A binder for this DUF1492 domain-containing protein faces a problem of mixed chemistry. The site is helical, and its nonpolar side chains lie among glutamates. A partner has to cover the nonpolar surface while leaving the neighbouring carboxylates either in water or paired with suitable polar groups.

Target sequence: MTTKEYLSQVYLLSVRVRTKQQQAAELRNNISGVSGIDYSGIKVQVTPTPKMQDSIDRLISLEELIAQEILELEQKKEKIVNQINRLRSPLHIQILKMRYIDFLGWEKIAKQTKYSTRQIYRLHQNAIREFQERNKI

The binder is a nanobody, numbered sequentially along its chain and not by an antibody scheme, and it starts as: QVQLQESGGGLVQAGGSLRLSCVASGRTISDDLTVWFRQAPGKERKFVAAIFRTKTYYAESVKGRFTISRDNAKNTVHLQMNSLKPEDTAVYYCHSLLVLDTPDYWGKGTQVTVSS

Computed backbone of the complex, before any changes:
Amino acid sequence: MTTKEYLSQVYLLSVRVRTKQQQAAELRNNISGVSGIDYSGIKVQVTPTPKMQDSIDRLISLEELIAQEILELEQKKEKIVNQINRLRSPLHIQILKMRYIDFLGWEKIAKQTKYSTRQIYRLHQNAIREFQERNKI
Amino acid sequence: QVQLQESGGGLVQAGGSLRLSCVASGRTISDDLTVWFRQAPGKERKFVAAIFRTKTYYAESVKGRFTISRDNAKNTVHLQMNSLKPEDTAVYYCHSLLVLDTPDYWGKGTQVTVSS
């Protein structure tokens, strides 16, 4: 695993969480839309069919998985932030946090730090080398 | 507007117990993932325990000593801390979020000091 791949774990896990959140939200809306429909002015409570019960079970399991993955994300984020904070260069710390913790694109990092994009790419290379040195990753 | 308020911290001798509370206002947190973190001075913030519905999660360092629970009637999450050690000295923070959306809320923290 390269250093950039290691630092990218926070982003990749966050995308996984977001994707599952979208799945769960869609599944929940589909279940709620069916179960709460009032066709006669009288709300009828419906016993779930086997297929509807399977969907409810899938939603519950998916939400529990999302909770577990959010906890993994938070713990991975704290570990990597700690490793970034071991660097001696405040600028290298800032660049790595902006890129790998805040998920900013290179143009936005350049704009906020008032460096050119070319300067940011070089600073990032130097920051990666310092990270490797300090953390042996 | 959602607010989290931690309470129950204090000074206790090693081997003693404390019960922390995280009370939420502005939103019901009964379906939230609620997490306790702690941060000792000059150290990184660390995971302690979490609750989601009936599921509970603990850091290895606190398993068997700490218990997280929820009182939905009071919109409150508790952390019962038993067999406290000096290593448990930290500011304890409550953190709460919906698992289907990522806006999250933090409390201001409560100090726990364990004397030897």

All structures and outcomes here are computed predictions, with no experimental check.

At the outset, the nanobody's three binding loops, CDR1 to CDR3, gather around the target's Ala67, Ile70 and Leu71. CDR2 also meets the target's Glu63 and Glu64, CDR3 reaches its Gln21 and Ala24, and the framework lies along its Gln75, Glu78 and Asn82. Every swap is made in the nanobody, starting from the best design so far.

Carrying phenylalanine 52 to leucine and tyrosine 57 to phenylalanine, both in CDR2, the nanobody is predicted to bind about as well as the starting design. Leu52 still lies against the target's Glu63 and Glu64 but no longer reaches Ala67. Phe57 keeps the target's Leu71 and adds Ala67 and Gln68, so one swap may offset the other. Neither is kept.

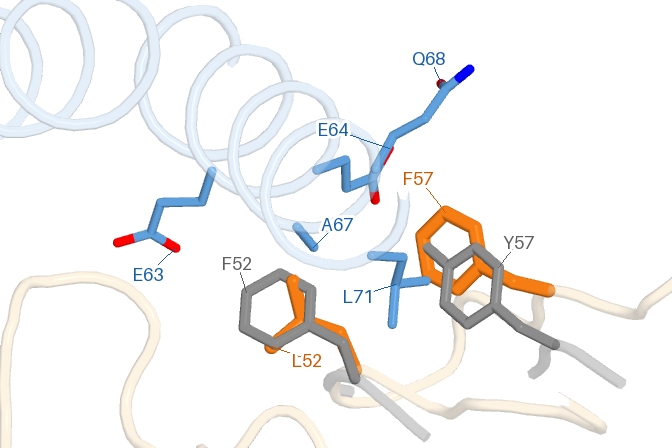
Phenylalanine 52 to leucine and tyrosine 57 to phenylalanine, with old side chains in gray, new ones in orange, and the target's Glu63, Glu64, Ala67, Gln68 and Leu71 in blue. Each close-up shows one of several predicted models, with close polar atoms joined by dashes; the discussion ignores those that don't recur across predictions.

For tyrosine 57 to serine, the prediction is much weaker binding. The tyrosine rests on the target's Leu71, whereas the serine variant has no reliable docked structure. Serine is probably too short to cover that leucine, and the starting design stands.

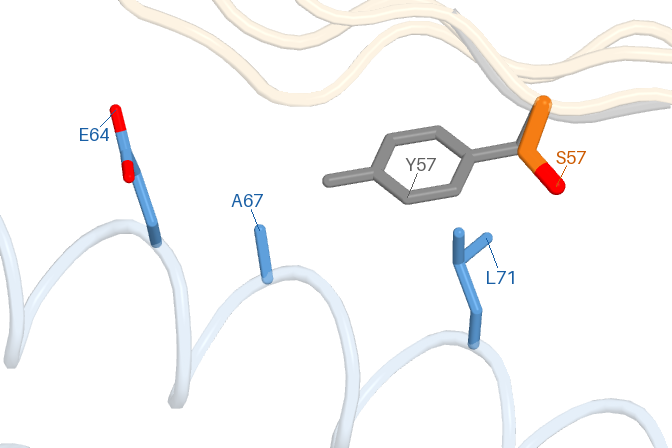
Tyrosine 57 to serine, overlaid on the earlier pose, near the target's Glu64, Ala67 and Leu71.

The next design changes valine 35 to threonine in CDR1, and the predicted verdict is an improved binder. Valine presses on the target's Leu71, while threonine, similar in shape but with a hydroxyl replacing a methyl, only grazes it. Elsewhere, the nanobody's Lys55 gains a salt bridge to the target's Glu64. The benefit may therefore be indirect, since the local contact does not explain it. Thr35 is carried forward.

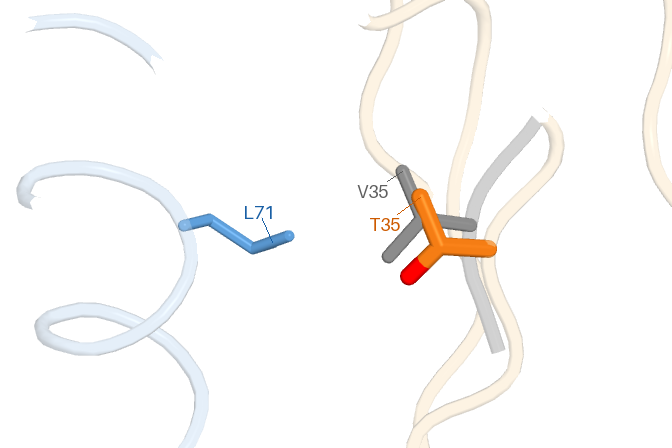
Valine 35 to threonine beside the target's Leu71.

With phenylalanine 52 to proline and, in CDR3, leucine 97 to phenylalanine, the nanobody is expected to bind far more weakly than the best design so far. Phe52 had covered the target's Glu63, Glu64 and Ala67, and Leu97 had just brushed Ile70; now no dependable pose emerges. Proline could distort CDR2, or the new ring could crowd CDR3, but their effects cannot be separated. Both are dropped.

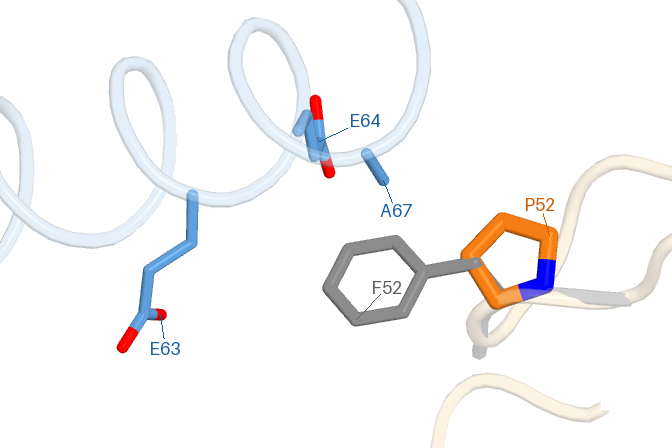
Phenylalanine 52 to proline, overlaid on the earlier pose, with the target's Glu63, Glu64 and Ala67.

Tyrosine 57 to leucine makes no real difference to predicted binding. Leucine sits on the target's Leu71 as tyrosine does, which suggests that this contact needs no aromatic ring. Elsewhere, the nanobody gains a salt bridge and a hydrogen bond, but its Asp31 approaches the like-charged Glu63 of the target. Tyr57 stays.

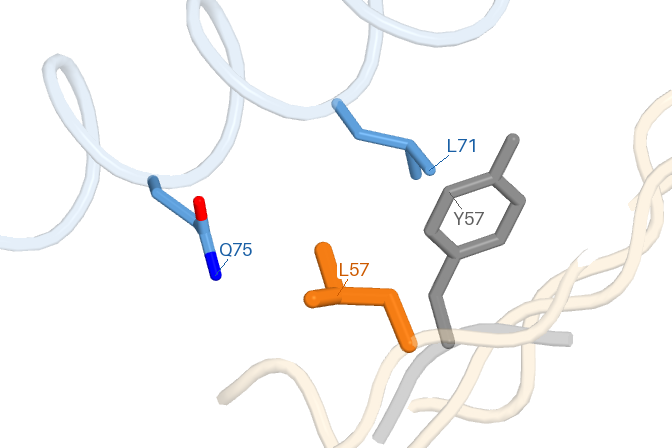
Tyrosine 57 to leucine near the target's Leu71 and Gln75.

Changing valine 99 to threonine in CDR3 yields a severely impaired binder in the prediction. Val99 nestles against the target's Glu63, Ile66, Ala67 and Ile70, and its backbone hydrogen-bonds to Gln21. The variant cannot be placed with confidence. In these largely nonpolar surroundings, a hydroxyl would probably give up its water without finding a partner. Valine is retained.

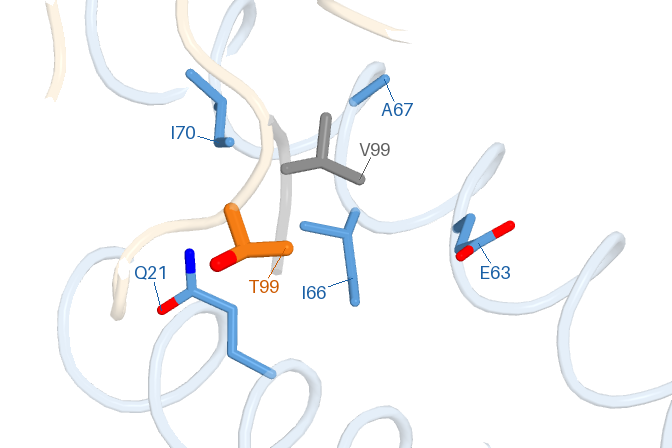
Valine 99 to threonine, overlaid on the earlier pose, among the target's Gln21, Glu63, Ile66, Ala67 and Ile70.

Carrying leucine 100 to alanine, also in CDR3, the nanobody is predicted to bind more strongly than the best design so far. Leucine leans on the target's Ala24 and Glu63, while alanine only skims these, Gln21 and Arg28. The nanobody's Arg53 gains a hydrogen bond to the backbone of the target's Ile60, and its Glu44 pairs with the target's Lys97. Those links also appear with Leu57 without any benefit, so they are unlikely to be the whole reason. Less nonpolar bulk may simply suit this polar edge. Ala100 joins Thr35.

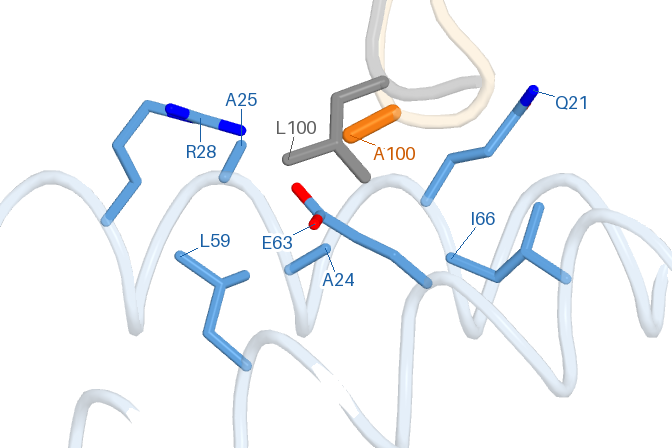
Leucine 100 to alanine with the target's Gln21, Ala24, Ala25, Arg28, Leu59, Glu63 and Ile66.

For leucine 33 to tryptophan in CDR1, the computed outcome is far worse. Leu33 fits against the target's Ala67, Ile70 and Leu71, at the middle of the nonpolar patch, and with tryptophan there is no convincing complex. The indole is probably too large for this space, so the swap is discarded.

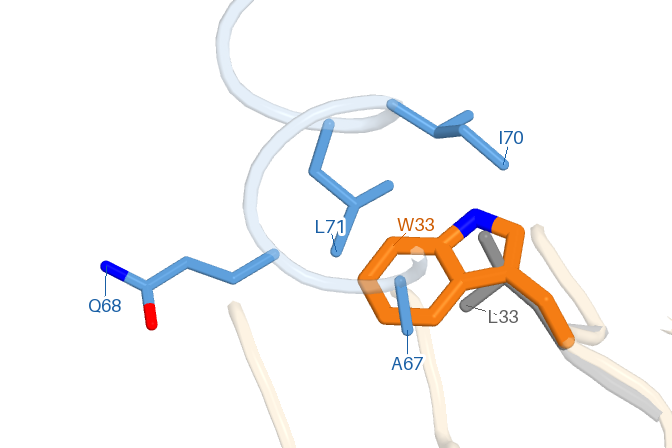
Leucine 33 to tryptophan, overlaid on the earlier pose, by the target's Ala67, Gln68, Ile70 and Leu71.

Pairing leucine 33 to alanine with lysine 55 to asparagine, in CDR2, gives a much poorer predicted binder. Again the docking is uncertain. Alanine would leave the nonpolar patch less covered, and neutral asparagine cannot replace the lysine's salt bridge to the target's Glu64. Either loss could be responsible, and neither swap is kept.

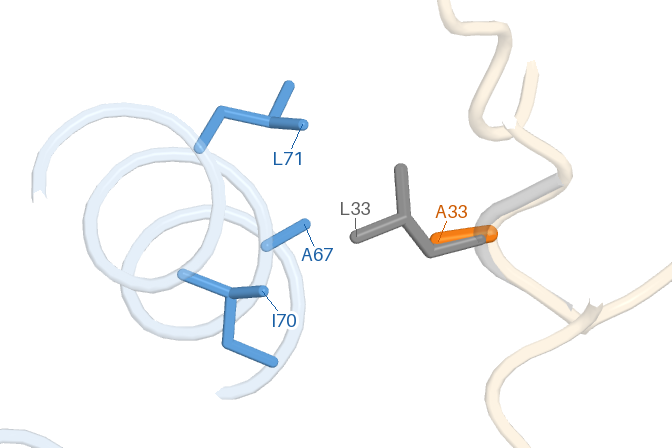
Leucine 33 to alanine, overlaid on the earlier pose, facing the target's Ala67, Ile70 and Leu71.

With phenylalanine 52 to leucine alone, the nanobody is expected to bind more weakly than the best design so far. Leucine keeps the target's Glu63 and Glu64 but loses Ala67, and the nanobody's Leu33 slips off the target's Leu71. This fits the idea that Phe57 compensated earlier, although the background has since changed. Phe52 remains.

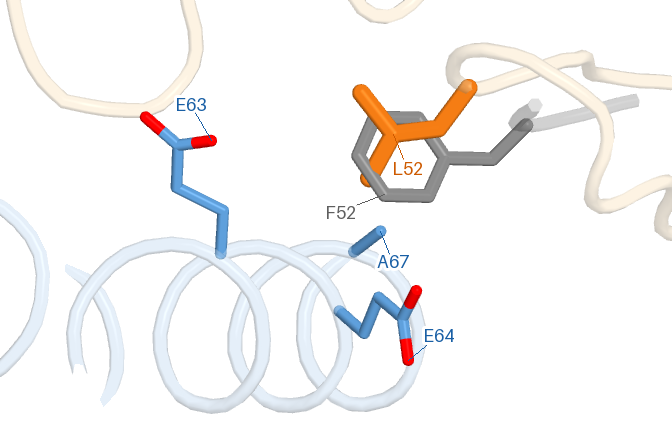
Phenylalanine 52 to leucine against the target's Glu63, Glu64 and Ala67.

Arginine 53 to methionine, in CDR2, brings a large drop in predicted binding. Arg53 forms salt bridges with the target's Glu63 and Glu64 and hydrogen-bonds to the Ile60 backbone. Methionine is long and flexible but can do neither, which probably explains why no trustworthy pose is found. The arginine stays.

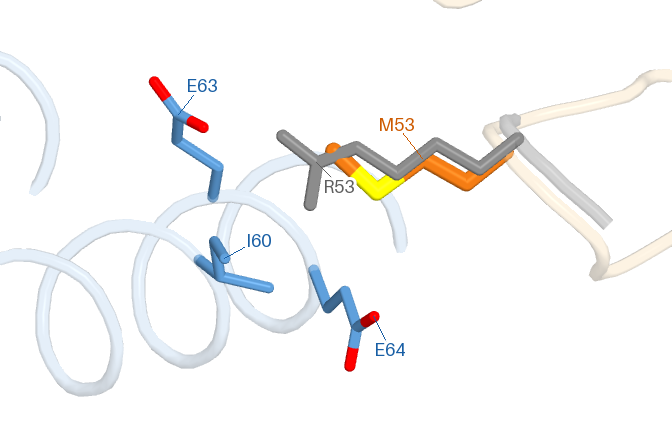
Arginine 53 to methionine, overlaid on the earlier pose, with the target's Ile60, Glu63 and Glu64.

The phenylalanine 52 to isoleucine design is predicted to be an equivalent binder. Isoleucine lets go of the target's Glu63 but holds Glu64 and Ala67. Comparison with leucine suggests that reaching Ala67 matters more than having a ring, though other contacts also rearrange. The best design so far is unchanged.

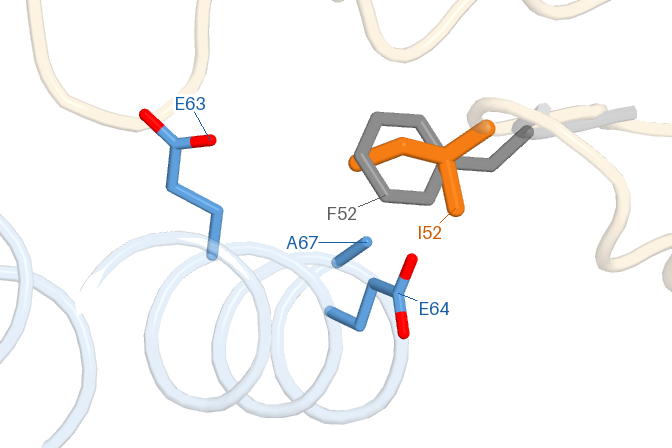
Phenylalanine 52 to isoleucine near the target's Glu63, Glu64 and Ala67.

Carrying alanine 50 to isoleucine in CDR2, the nanobody is expected to bind much more weakly. Both side chains touch the target's Leu71, but the larger one seems to act as a wedge. The nanobody's Leu33 loses the target's Leu71, its Val99 loses Ala67, and its Phe47 loses a backbone hydrogen bond to Glu78. New packing elsewhere does not make up for this, and Ala50 is retained.

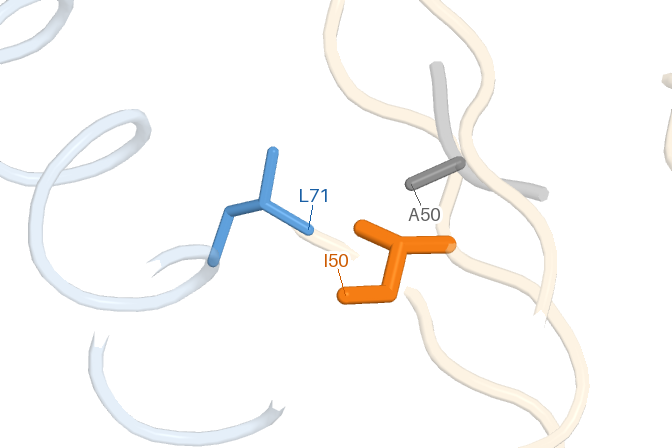
Alanine 50 to isoleucine against the target's Leu71.

For tyrosine 57 to asparagine together with leucine 97 to methionine, the prediction is better binding. Asn57, though polar, is longer than serine and still rests on the target's Leu71. Position 97 stays peripheral, trading a light touch on the target's Ile70 for one on Gln21. These contacts do not explain the gain, and neither swap can be credited alone. Both are carried forward.

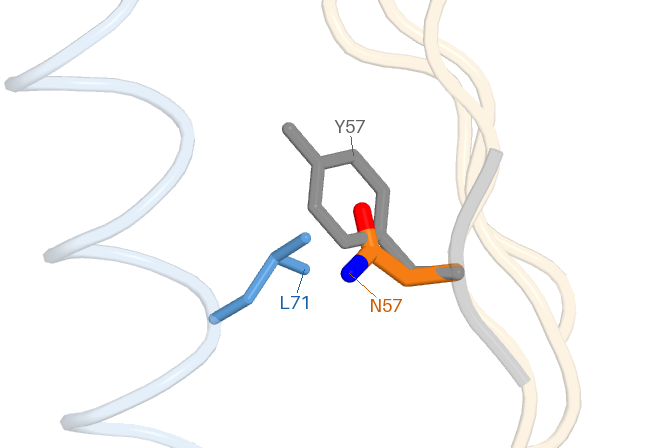
Tyrosine 57 to asparagine beside the target's Leu71.

Combining arginine 53 to asparagine with valine 99 to methionine produces a badly impaired binder in the prediction. No secure pose remains. Asparagine lacks the charge to pair with the target's Glu63 and Glu64, and methionine may overfill the valine's place by Ile66, Ala67 and Ile70. The blame cannot be divided, and both are set aside.

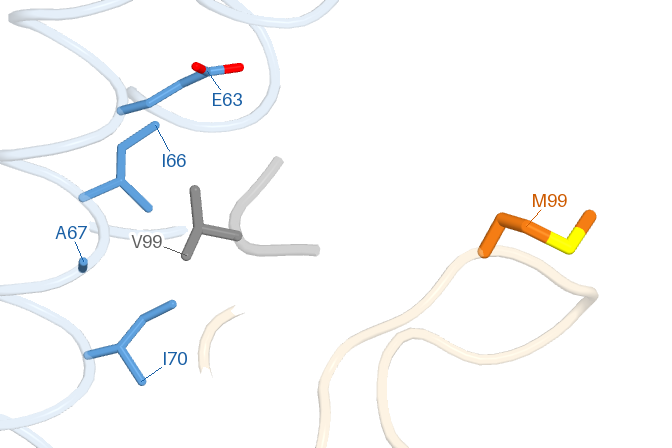
Valine 99 to methionine, overlaid on the earlier pose, with the target's Glu63, Ile66, Ala67 and Ile70.

With leucine 33 to phenylalanine and asparagine 57 to arginine, the nanobody is expected to bind far more weakly than the best design so far. Phe33 adds the target's Ala67 to Ile70 and Leu71, and Arg57 still touches Leu71, but the pose shifts. The nanobody's Ala50 leaves the target's Leu71, and its Lys46 and Phe47 lose their hold on Glu78. Extra bulk at either position could be responsible, and neither swap is kept.

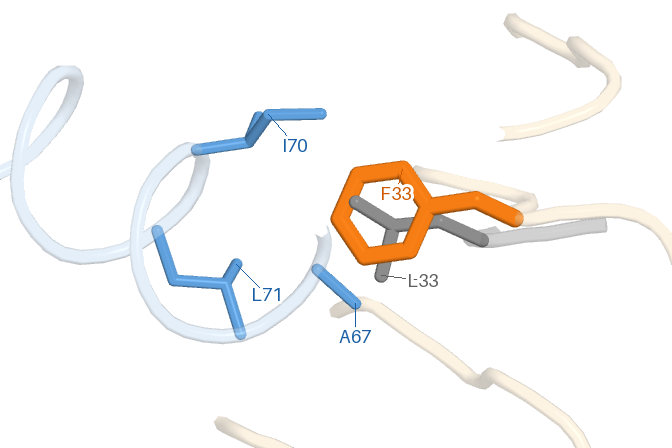
Leucine 33 to phenylalanine at the target's Ala67, Ile70 and Leu71.

The best design overall carries valine 35 to threonine, tyrosine 57 to asparagine, leucine 97 to methionine and leucine 100 to alanine. It has a confidently modelled interface and is predicted to bind far better than the start.

Its sequence is: QVQLQESGGGLVQAGGSLRLSCVASGRTISDDLTTWFRQAPGKERKFVAAIFRTKTNYAESVKGRFTISRDNAKNTVHLQMNSLKPEDTAVYYCHSMLVADTPDYWGKGTQVTVSS

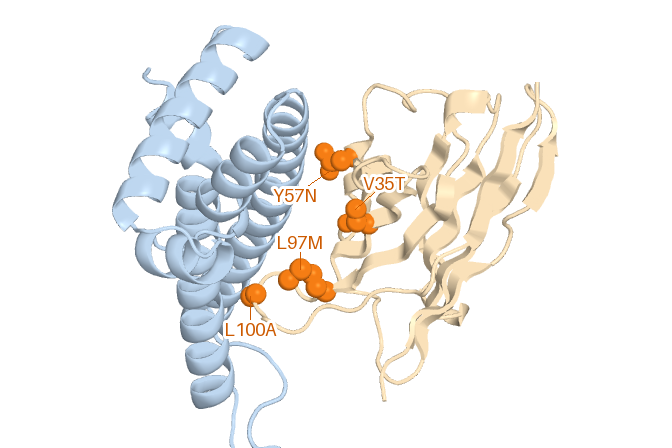
The whole final complex, with the target in pale blue, the nanobody in pale orange, and side chains that differ from the start as orange spheres.

Against this target, the predictions favor closely sized nonpolar side chains over its Ile66, Ala67, Ile70 and Leu71: leucine at nanobody position 33, alanine at 50, valine at 99, and at 52 a phenylalanine or isoleucine that reaches Ala67. Position 57 accepts varied chemistry but appears to need more reach toward Leu71 than serine offers. The target's Glu63 and Glu64 are best met by arginine at 53. The nanobody's framework completes the modelled interface, with Phe37 on the target's Glu74, Lys46 and Phe47 at Glu78, and Glu44 at Val81, Asn85 and Lys97. Light contact is favored at nanobody positions 35 and 100, with threonine and alanine. The predictions argue against added bulk at 33 or 50, a hydroxyl at 99, and loss of the positive charge at 53.